The target was a FeoA family protein.

Target sequence: MRLVDIPSGKSVKIIDITGGMGMRNRLAAIGIYPGATIKVVKAPPGPMIIEAAGTRLALGKGMASRIEVEEE

Starting antibody Fv, with each chain numbered sequentially: VH: QVQLVQSGAEVKKPGSSVKVSCKASGYTSTVYEDSWVRQAPGQGLEYLGIIVPLFGKANYNEKFKGRVTITADKSTSTAYMELSSLRSEDTAVYYCARGNFASDDFGVFLDVWGQGTMVTVSS VL: DVVMTQSPLSLPVTLGQPASISCRSSQSLLYSNGVTSLYWFQQRPGQSPRRLIYEVSNRASGVPDRFSGSGSGTDFTLKISRVEAEDVGVYYCMQESYNPPTFGQGTKLEIK

A model of the two together, with the target as the first chain:
């Protein structure tokens, strides 16, 4: 399932990221990588707010649609 | 919209260093990336490196590793690129460019560009 | 590094006519996860580069629909359906599928 489709309040595990090596490296630098657990604080509409590595971050729908997750 | 304003033109001697700043104004996301790209007069574009200021992590084009240092000051929304051991072939316009991770577009890389900073290296 | 080769290097065009710019990579830009990170930039005279296209065919925000991108593997094309006076400038392809990101040498579009 895609991160962009996850409701507020859920914790999810990242499975894969649909992007080139550059994008995957940049997302890993902010705590978004396969095997990481993140919490959806606020789902769309508007930027998705997640909690990754203890920090709240805003992600746009474009990036959130490229992150494959599973529910924990 | 975010605007990127770079520091003014510089004239440098070979062997010295230059530090170019890139300050963002307007609406800014909490998560963004700042890249540096240069263009020698009448030539094409060459990538130097990138930083994600939230985590202070920079990555460099291997061609420039050891001579380029990219840093950021989150409190002022300013990125810096320093190039050392300058040579005449480093004469170029240096651009910063920003990607905003909160954008609705997937492709955030090299989205918004600064006006460029001319660095001239001459004897 | 991945070498990006553009053709033509100079492209004189009549206003209102279509234009096509080719970009070829030294290796396939199709990454193992099925993504192709191929970009097009426009640089008008005296201005900073402007992103036109990302991931082969997606127009960046504010880019007119007369611009389109296509291609796969090693061969990519930027098309302008009807050239306007403001389209004068240099066009660059760039790949981000592999580090470091690399640009083509540029194609100068001129009105003849």

All structures and binding outcomes below were predicted from models of the complex, not measured.

The first step introduced heavy-chain Asp104Tyr, at a residue whose backbone hydrogen-bonded to that of target Gly62. Relative to the template (the best design so far, here the starting antibody), the mutation was predicted to disfavor binding strongly and was discarded. The variant could not be placed reliably on the target, leaving the cause uncertain.

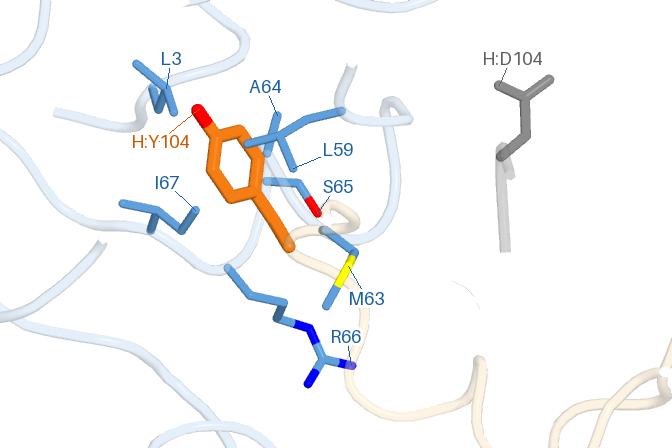
Heavy-chain Asp104Tyr is overlaid on the template's pose, with the old side chain gray, the new one orange, and target residues including Met63 and Arg66 blue. Dashes in these pictures mark polar contacts in a single prediction; a bond that most other predictions lack is treated as absent in the text.

Step 2 combined heavy-chain Phe106Thr with light-chain Val35Asn. The phenylalanine had touched target Met23, Gly62 and Arg66, and the valine target Thr18 and Gly19. The variant was predicted to bind about as well as the template, which was retained. Of these contacts only Met23 was lost, while heavy-chain Phe101 left target Met63.

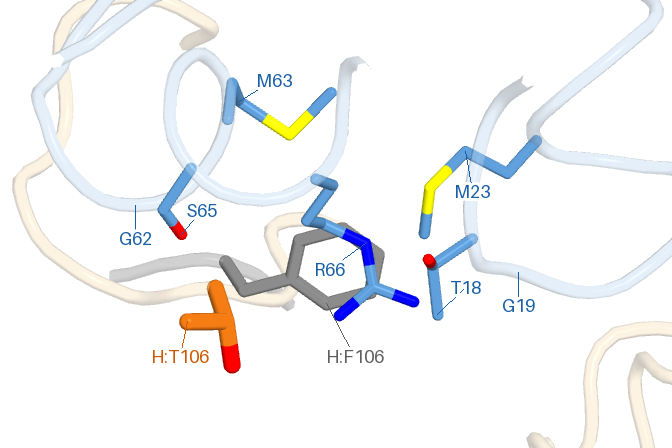
Heavy-chain Phe106Thr is shown with target Met23, Gly62 and Arg66.

Step 3 paired heavy-chain Phe55Trp and Asp105Ile. The phenylalanine had rested against target Ala29 and Ile30, whereas the aspartate only grazed target Gly62. Predicted binding was far worse, and the pair was dropped. No dependable model of the complex emerged, and neither mutation could be blamed alone.

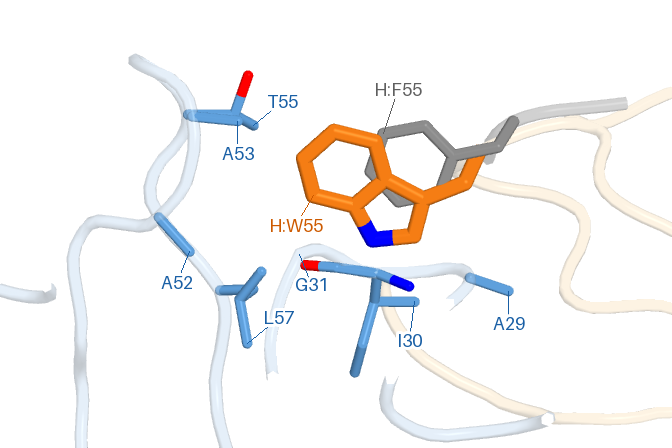
Heavy-chain Phe55Trp is shown with target Ala29, Ile30, Thr55 and Leu57.

Step 4 made heavy-chain Phe109Asn and light-chain Ser97Asp, whose original residues touched target Arg26 and, faintly, Met21, respectively. In the model, the pair left complex formation essentially unaffected and was not kept. The asparagine still met Arg26, and the aspartate hydrogen-bonded to the Met21 backbone, without evident net benefit.

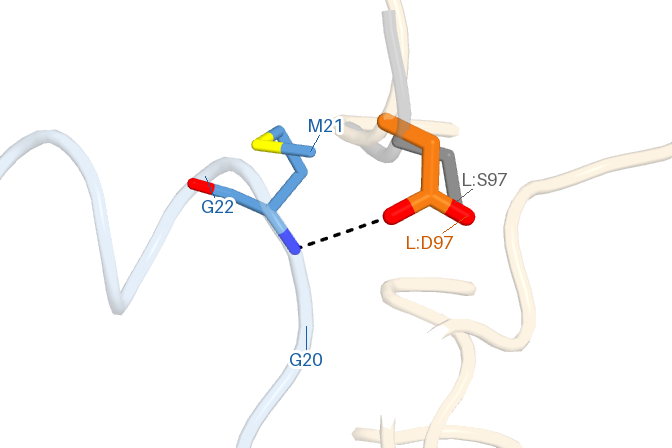
Light-chain Ser97Asp is shown near target Gly20, Met21 and Gly22, with the template overlaid on the new pose.

Step 5, heavy-chain Phe106Ser, removed the ring lying against target Met23, Gly62 and Arg66. The variant was predicted to be about equally effective, so the template stood. Serine lost Met23 but hydrogen-bonded to Arg66, suggesting that this site did not require an aromatic side chain.

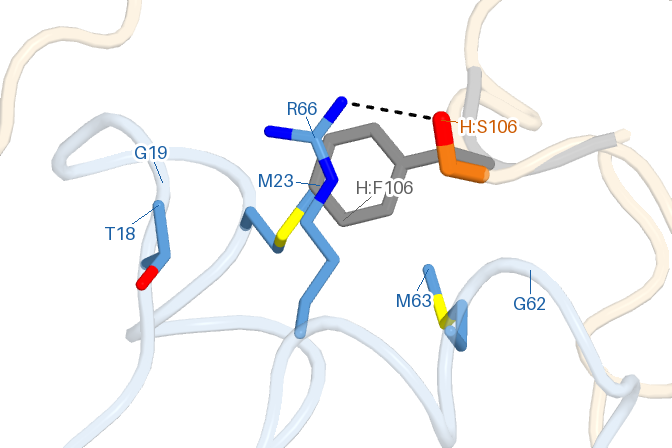
Heavy-chain Phe106Ser is shown with target Met23, Gly62 and Arg66.

Step 6 was light-chain Asn99Leu, where asparagine had only skimmed target Met21, Gly22 and Asn25. Predicted binding was far better, and the variant became the template. Leucine settled against Met21 and Asn25, probably covering the nonpolar methionine better than an amide could. Contacts also shifted elsewhere, with heavy-chain Val52 and Leu54 reaching target Ala29 and Ile30, respectively.

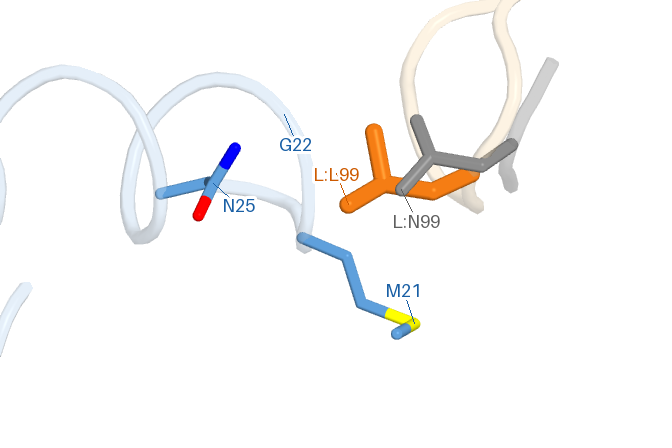
Light-chain Asn99Leu is shown with target Met21, Gly22 and Asn25.

Step 7, light-chain Tyr31Glu, replaced a ring that lay along target Gly19, Gly20, Met21 and Arg24. Relative to the template, the mutation was predicted to favor complex formation and was carried forward. Glutamate stayed against Gly20, hydrogen-bonded to the Met21 backbone and formed a salt bridge with Arg24. A carboxylate probably suited this spot because the start of a helix exposes backbone NH groups, here beside a positive side chain.

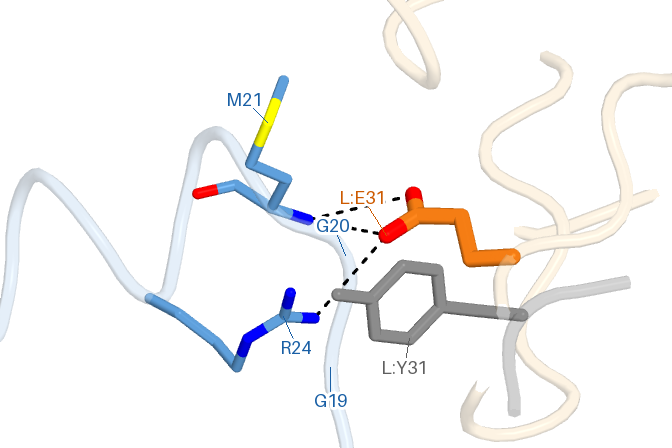
Light-chain Tyr31Glu is shown with target Gly20, Met21 and Arg24.

Step 8 combined heavy-chain Val31Thr and Val52Phe, whose valines had touched target Leu57 and Arg26, respectively. The variant was a stronger predicted binder and became the template. Threonine kept Leu57 and hydrogen-bonded to the backbone of target Ala58, while phenylalanine spanned target Arg26, Ala29 and Ile30. Either the bond to the strand or the broader coverage of the helix could have helped.

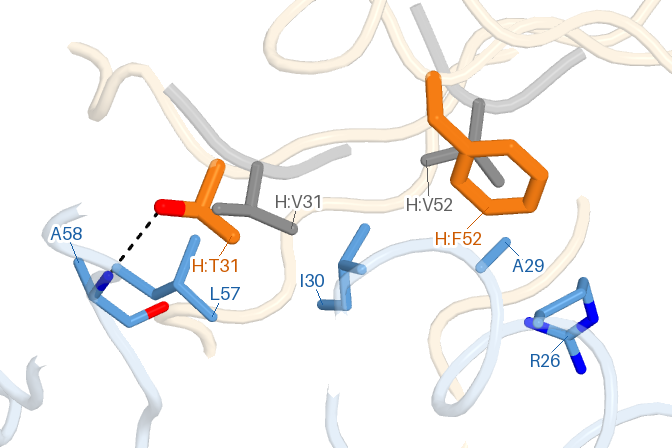
Heavy-chain Val31Thr and Val52Phe are shown with target Arg26, Ala29, Ile30, Leu57 and Ala58.

Step 9 made light-chain Ser97Thr, where serine scarcely reached target Met21. Computed binding was roughly equivalent, and the template was kept. Threonine made the same marginal contact, so its extra methyl group apparently found little to do.

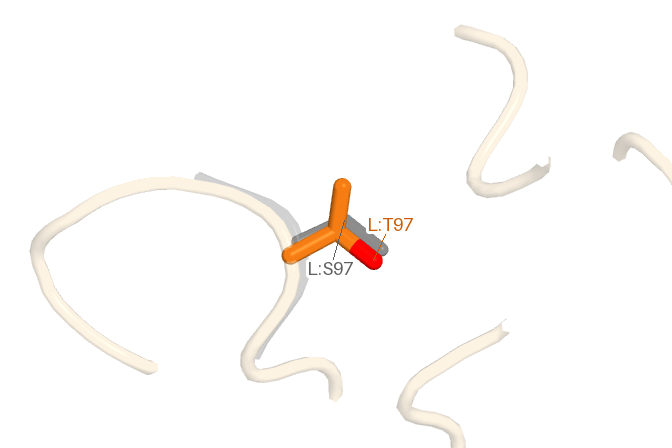
Light-chain Ser97Thr is shown with no target residue near enough to draw.

Step 10, heavy-chain Asp105Glu, lengthened a residue that brushed target Gly62 and Met63. The mutation was predicted to leave complex formation largely unaffected and was not adopted. Glutamate carried the same charge and remained just as peripheral.

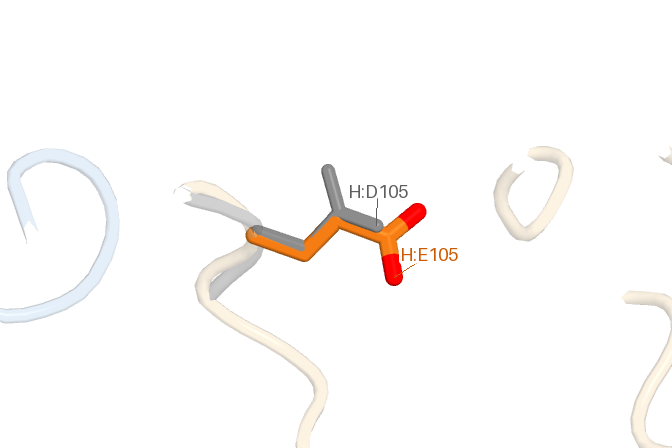
Heavy-chain Asp105Glu is shown with no target residue within drawing range.

Step 11 was heavy-chain Gly99Glu, at a position without consistent target contact. The variant was a much weaker predicted binder and was rejected. Glutamate formed a salt bridge with target Arg26, but heavy-chain Glu33 lost its packing against that arginine, and heavy-chain Thr31 lost its bond to target Ala58. Arg26 already had two acidic partners, so a third, inserted where there had been no side chain, may have crowded the site.

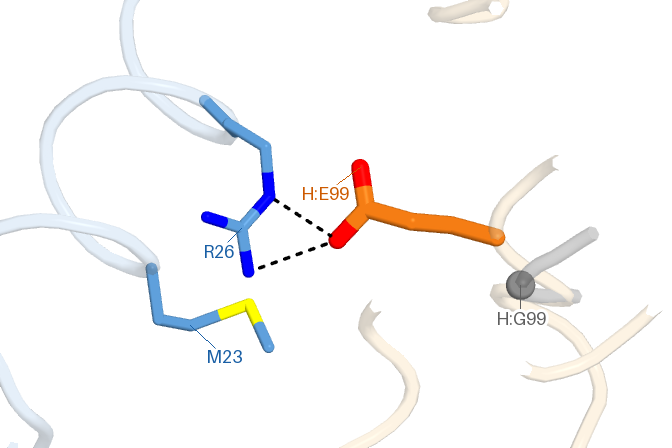
Heavy-chain Gly99Glu is shown with target Met23 and Arg26.

Step 12, light-chain Glu96Asp, shortened a residue that touched target Gly22 and formed a salt bridge with target Arg26. Predicted binding was about the same, and the template stood. Aspartate preserved the bridge and made a backbone hydrogen bond with Gly22, suggesting that either length of acid could serve.

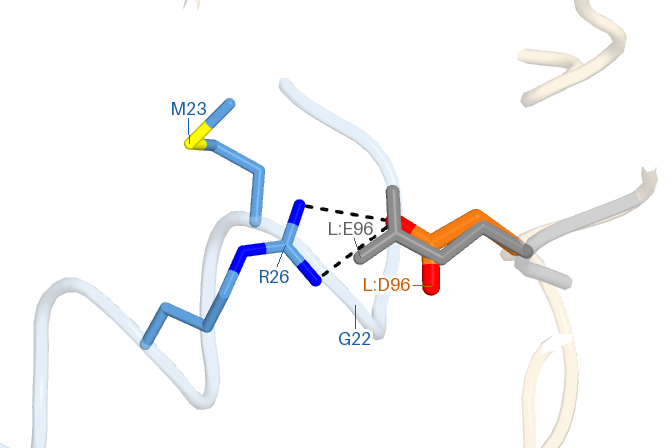
Light-chain Glu96Asp is shown with target Gly22, Met23 and Arg26.

Step 13 made heavy-chain Phe106Leu, where the ring now contacted target Gly19, Met23, Gly62, Met63 and Arg66. The variant was modeled as a comparable binder and was not kept. Leucine retained all of these but Gly19. As with threonine and serine, the ring seemed dispensable despite its broad contact.

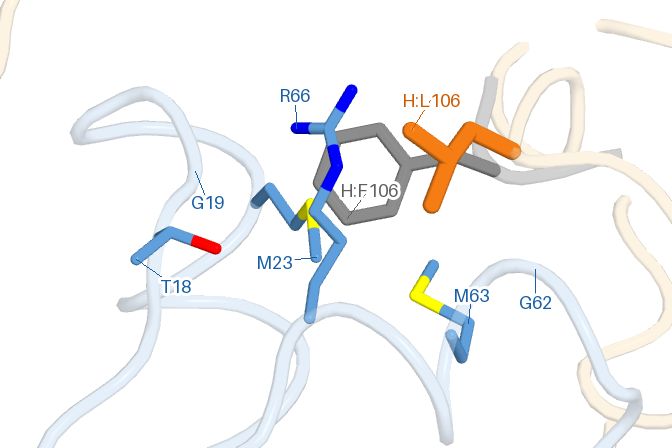
Heavy-chain Phe106Leu is shown with target Gly19, Met23, Met63 and Arg66.

Step 14 joined the light-chain reversion Glu31Tyr to light-chain Val35Asn. The glutamate had bonded to target Met21 and Arg24, and the valine had touched target Gly19 and Gly20. Predicted binding was worse, and both were dropped. Tyrosine kept contact but lost the hydrogen bond and salt bridge, while asparagine lay against target Thr18 and Gly19. Steps 2 and 7 pointed to the reversion as the likelier cause.

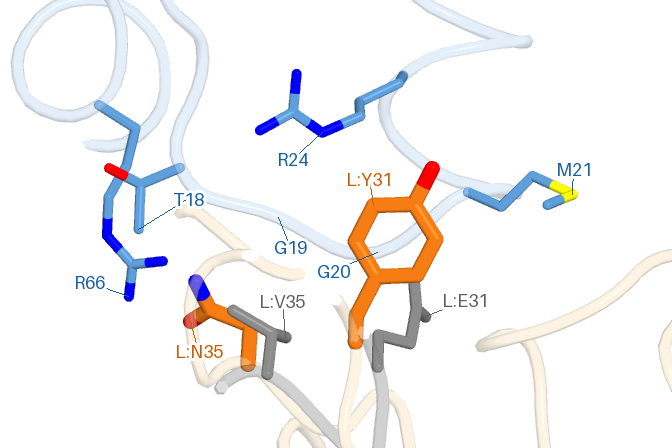
Light-chain Glu31Tyr and Val35Asn are shown with target Thr18, Gly19, Met21 and Arg24.

Step 15, heavy-chain Thr31Val, reverted the residue that touched target Leu57 and hydrogen-bonded to target Ala58. Relative to the template, it was predicted to disfavor complex formation, so threonine stayed. Valine met target Ile30 and Leu57 but lost Ala58. Because the two side chains are similar in size, the comparison suggested that the hydroxyl had contributed in step 8.

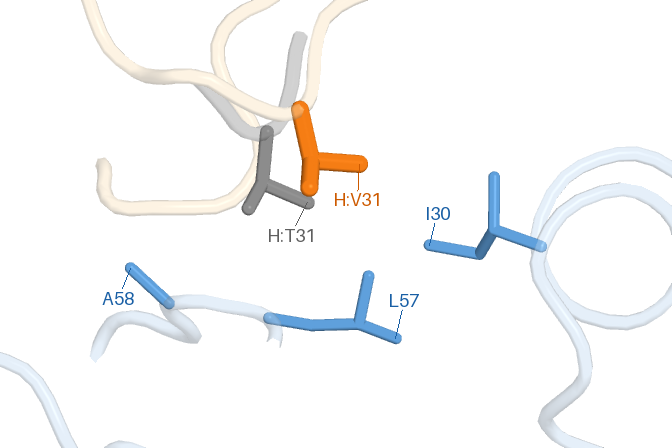
Heavy-chain Thr31Val is shown with target Ile30, Leu57 and Ala58.

Step 16 combined heavy-chain Asp104Tyr with light-chain Tyr39His. The aspartate had shared a backbone hydrogen bond with target Gly62, and the light-chain tyrosine had grazed target Arg26. The variant was a weaker predicted binder and was discarded. The Gly62 bond disappeared, and histidine made no lasting contact. Together with step 1, this suggested that tyrosine at heavy-chain position 104 disturbed the loop, although the histidine may also have mattered.

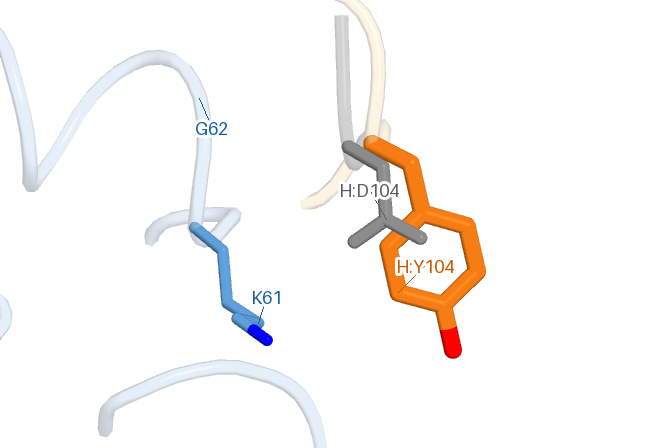
Heavy-chain Asp104Tyr is shown with target Lys61 and Gly62.

Step 17 was heavy-chain Ser29Arg, where serine had lightly touched target Ala58. Computed binding was worse, and the template was retained. Arginine found no stable partner on the target, and heavy-chain Thr31 lost its packing against Ala58, but the contacts offered no fuller explanation.

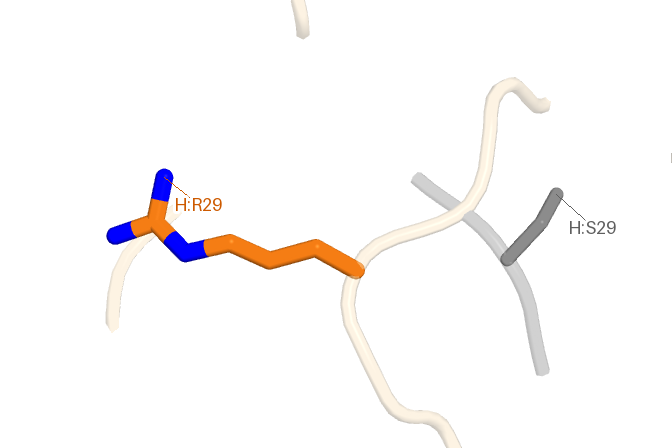
Heavy-chain Ser29Arg is shown with the template overlaid on the new pose and no target residue near enough to draw.

The best design overall carried light-chain Tyr31Glu and Asn99Leu with heavy-chain Val31Thr and Val52Phe. Its interface was modeled with confidence, and its predicted binding was far better than that of the starting antibody.

Final sequence: VH: QVQLVQSGAEVKKPGSSVKVSCKASGYTSTTYEDSWVRQAPGQGLEYLGIIFPLFGKANYNEKFKGRVTITADKSTSTAYMELSSLRSEDTAVYYCARGNFASDDFGVFLDVWGQGTMVTVSS VL: DVVMTQSPLSLPVTLGQPASISCRSSQSLLESNGVTSLYWFQQRPGQSPRRLIYEVSNRASGVPDRFSGSGSGTDFTLKISRVEAEDVGVYYCMQESYLPPTFGQGTKLEIK

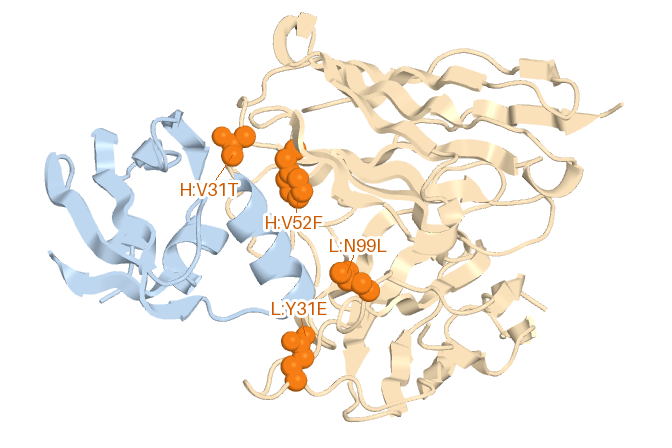
The whole final complex is shown with the target pale blue, the binder pale orange and the mutated side chains as orange spheres.

Against this target, the predictions favored nonpolar coverage combined with well-placed polar groups. Light-chain Leu99 covered target Met21, and light-chain Glu31 engaged that residue's backbone and target Arg24. Heavy-chain Thr31 offered a small hydroxyl-bearing side chain to target Ala58. Heavy-chain Phe52, Phe55 and Phe101 surrounded target Ile30, although their individual contributions were not isolated. Acids met the other interface arginines: heavy-chain Glu33 and light-chain Glu96 (or aspartate) at target Arg26, and light-chain Glu55 at target Arg66. The backbones of heavy-chain Phe101 and Asp104 bonded to target Gly60 and Gly62, respectively.

Heavy-chain position 106 and light-chain position 97 tolerated every replacement tried. In the heavy chain, the predictions favored avoiding tyrosine at 104, glutamate at 99, arginine at 29, and the combination of Trp55 with Ile105.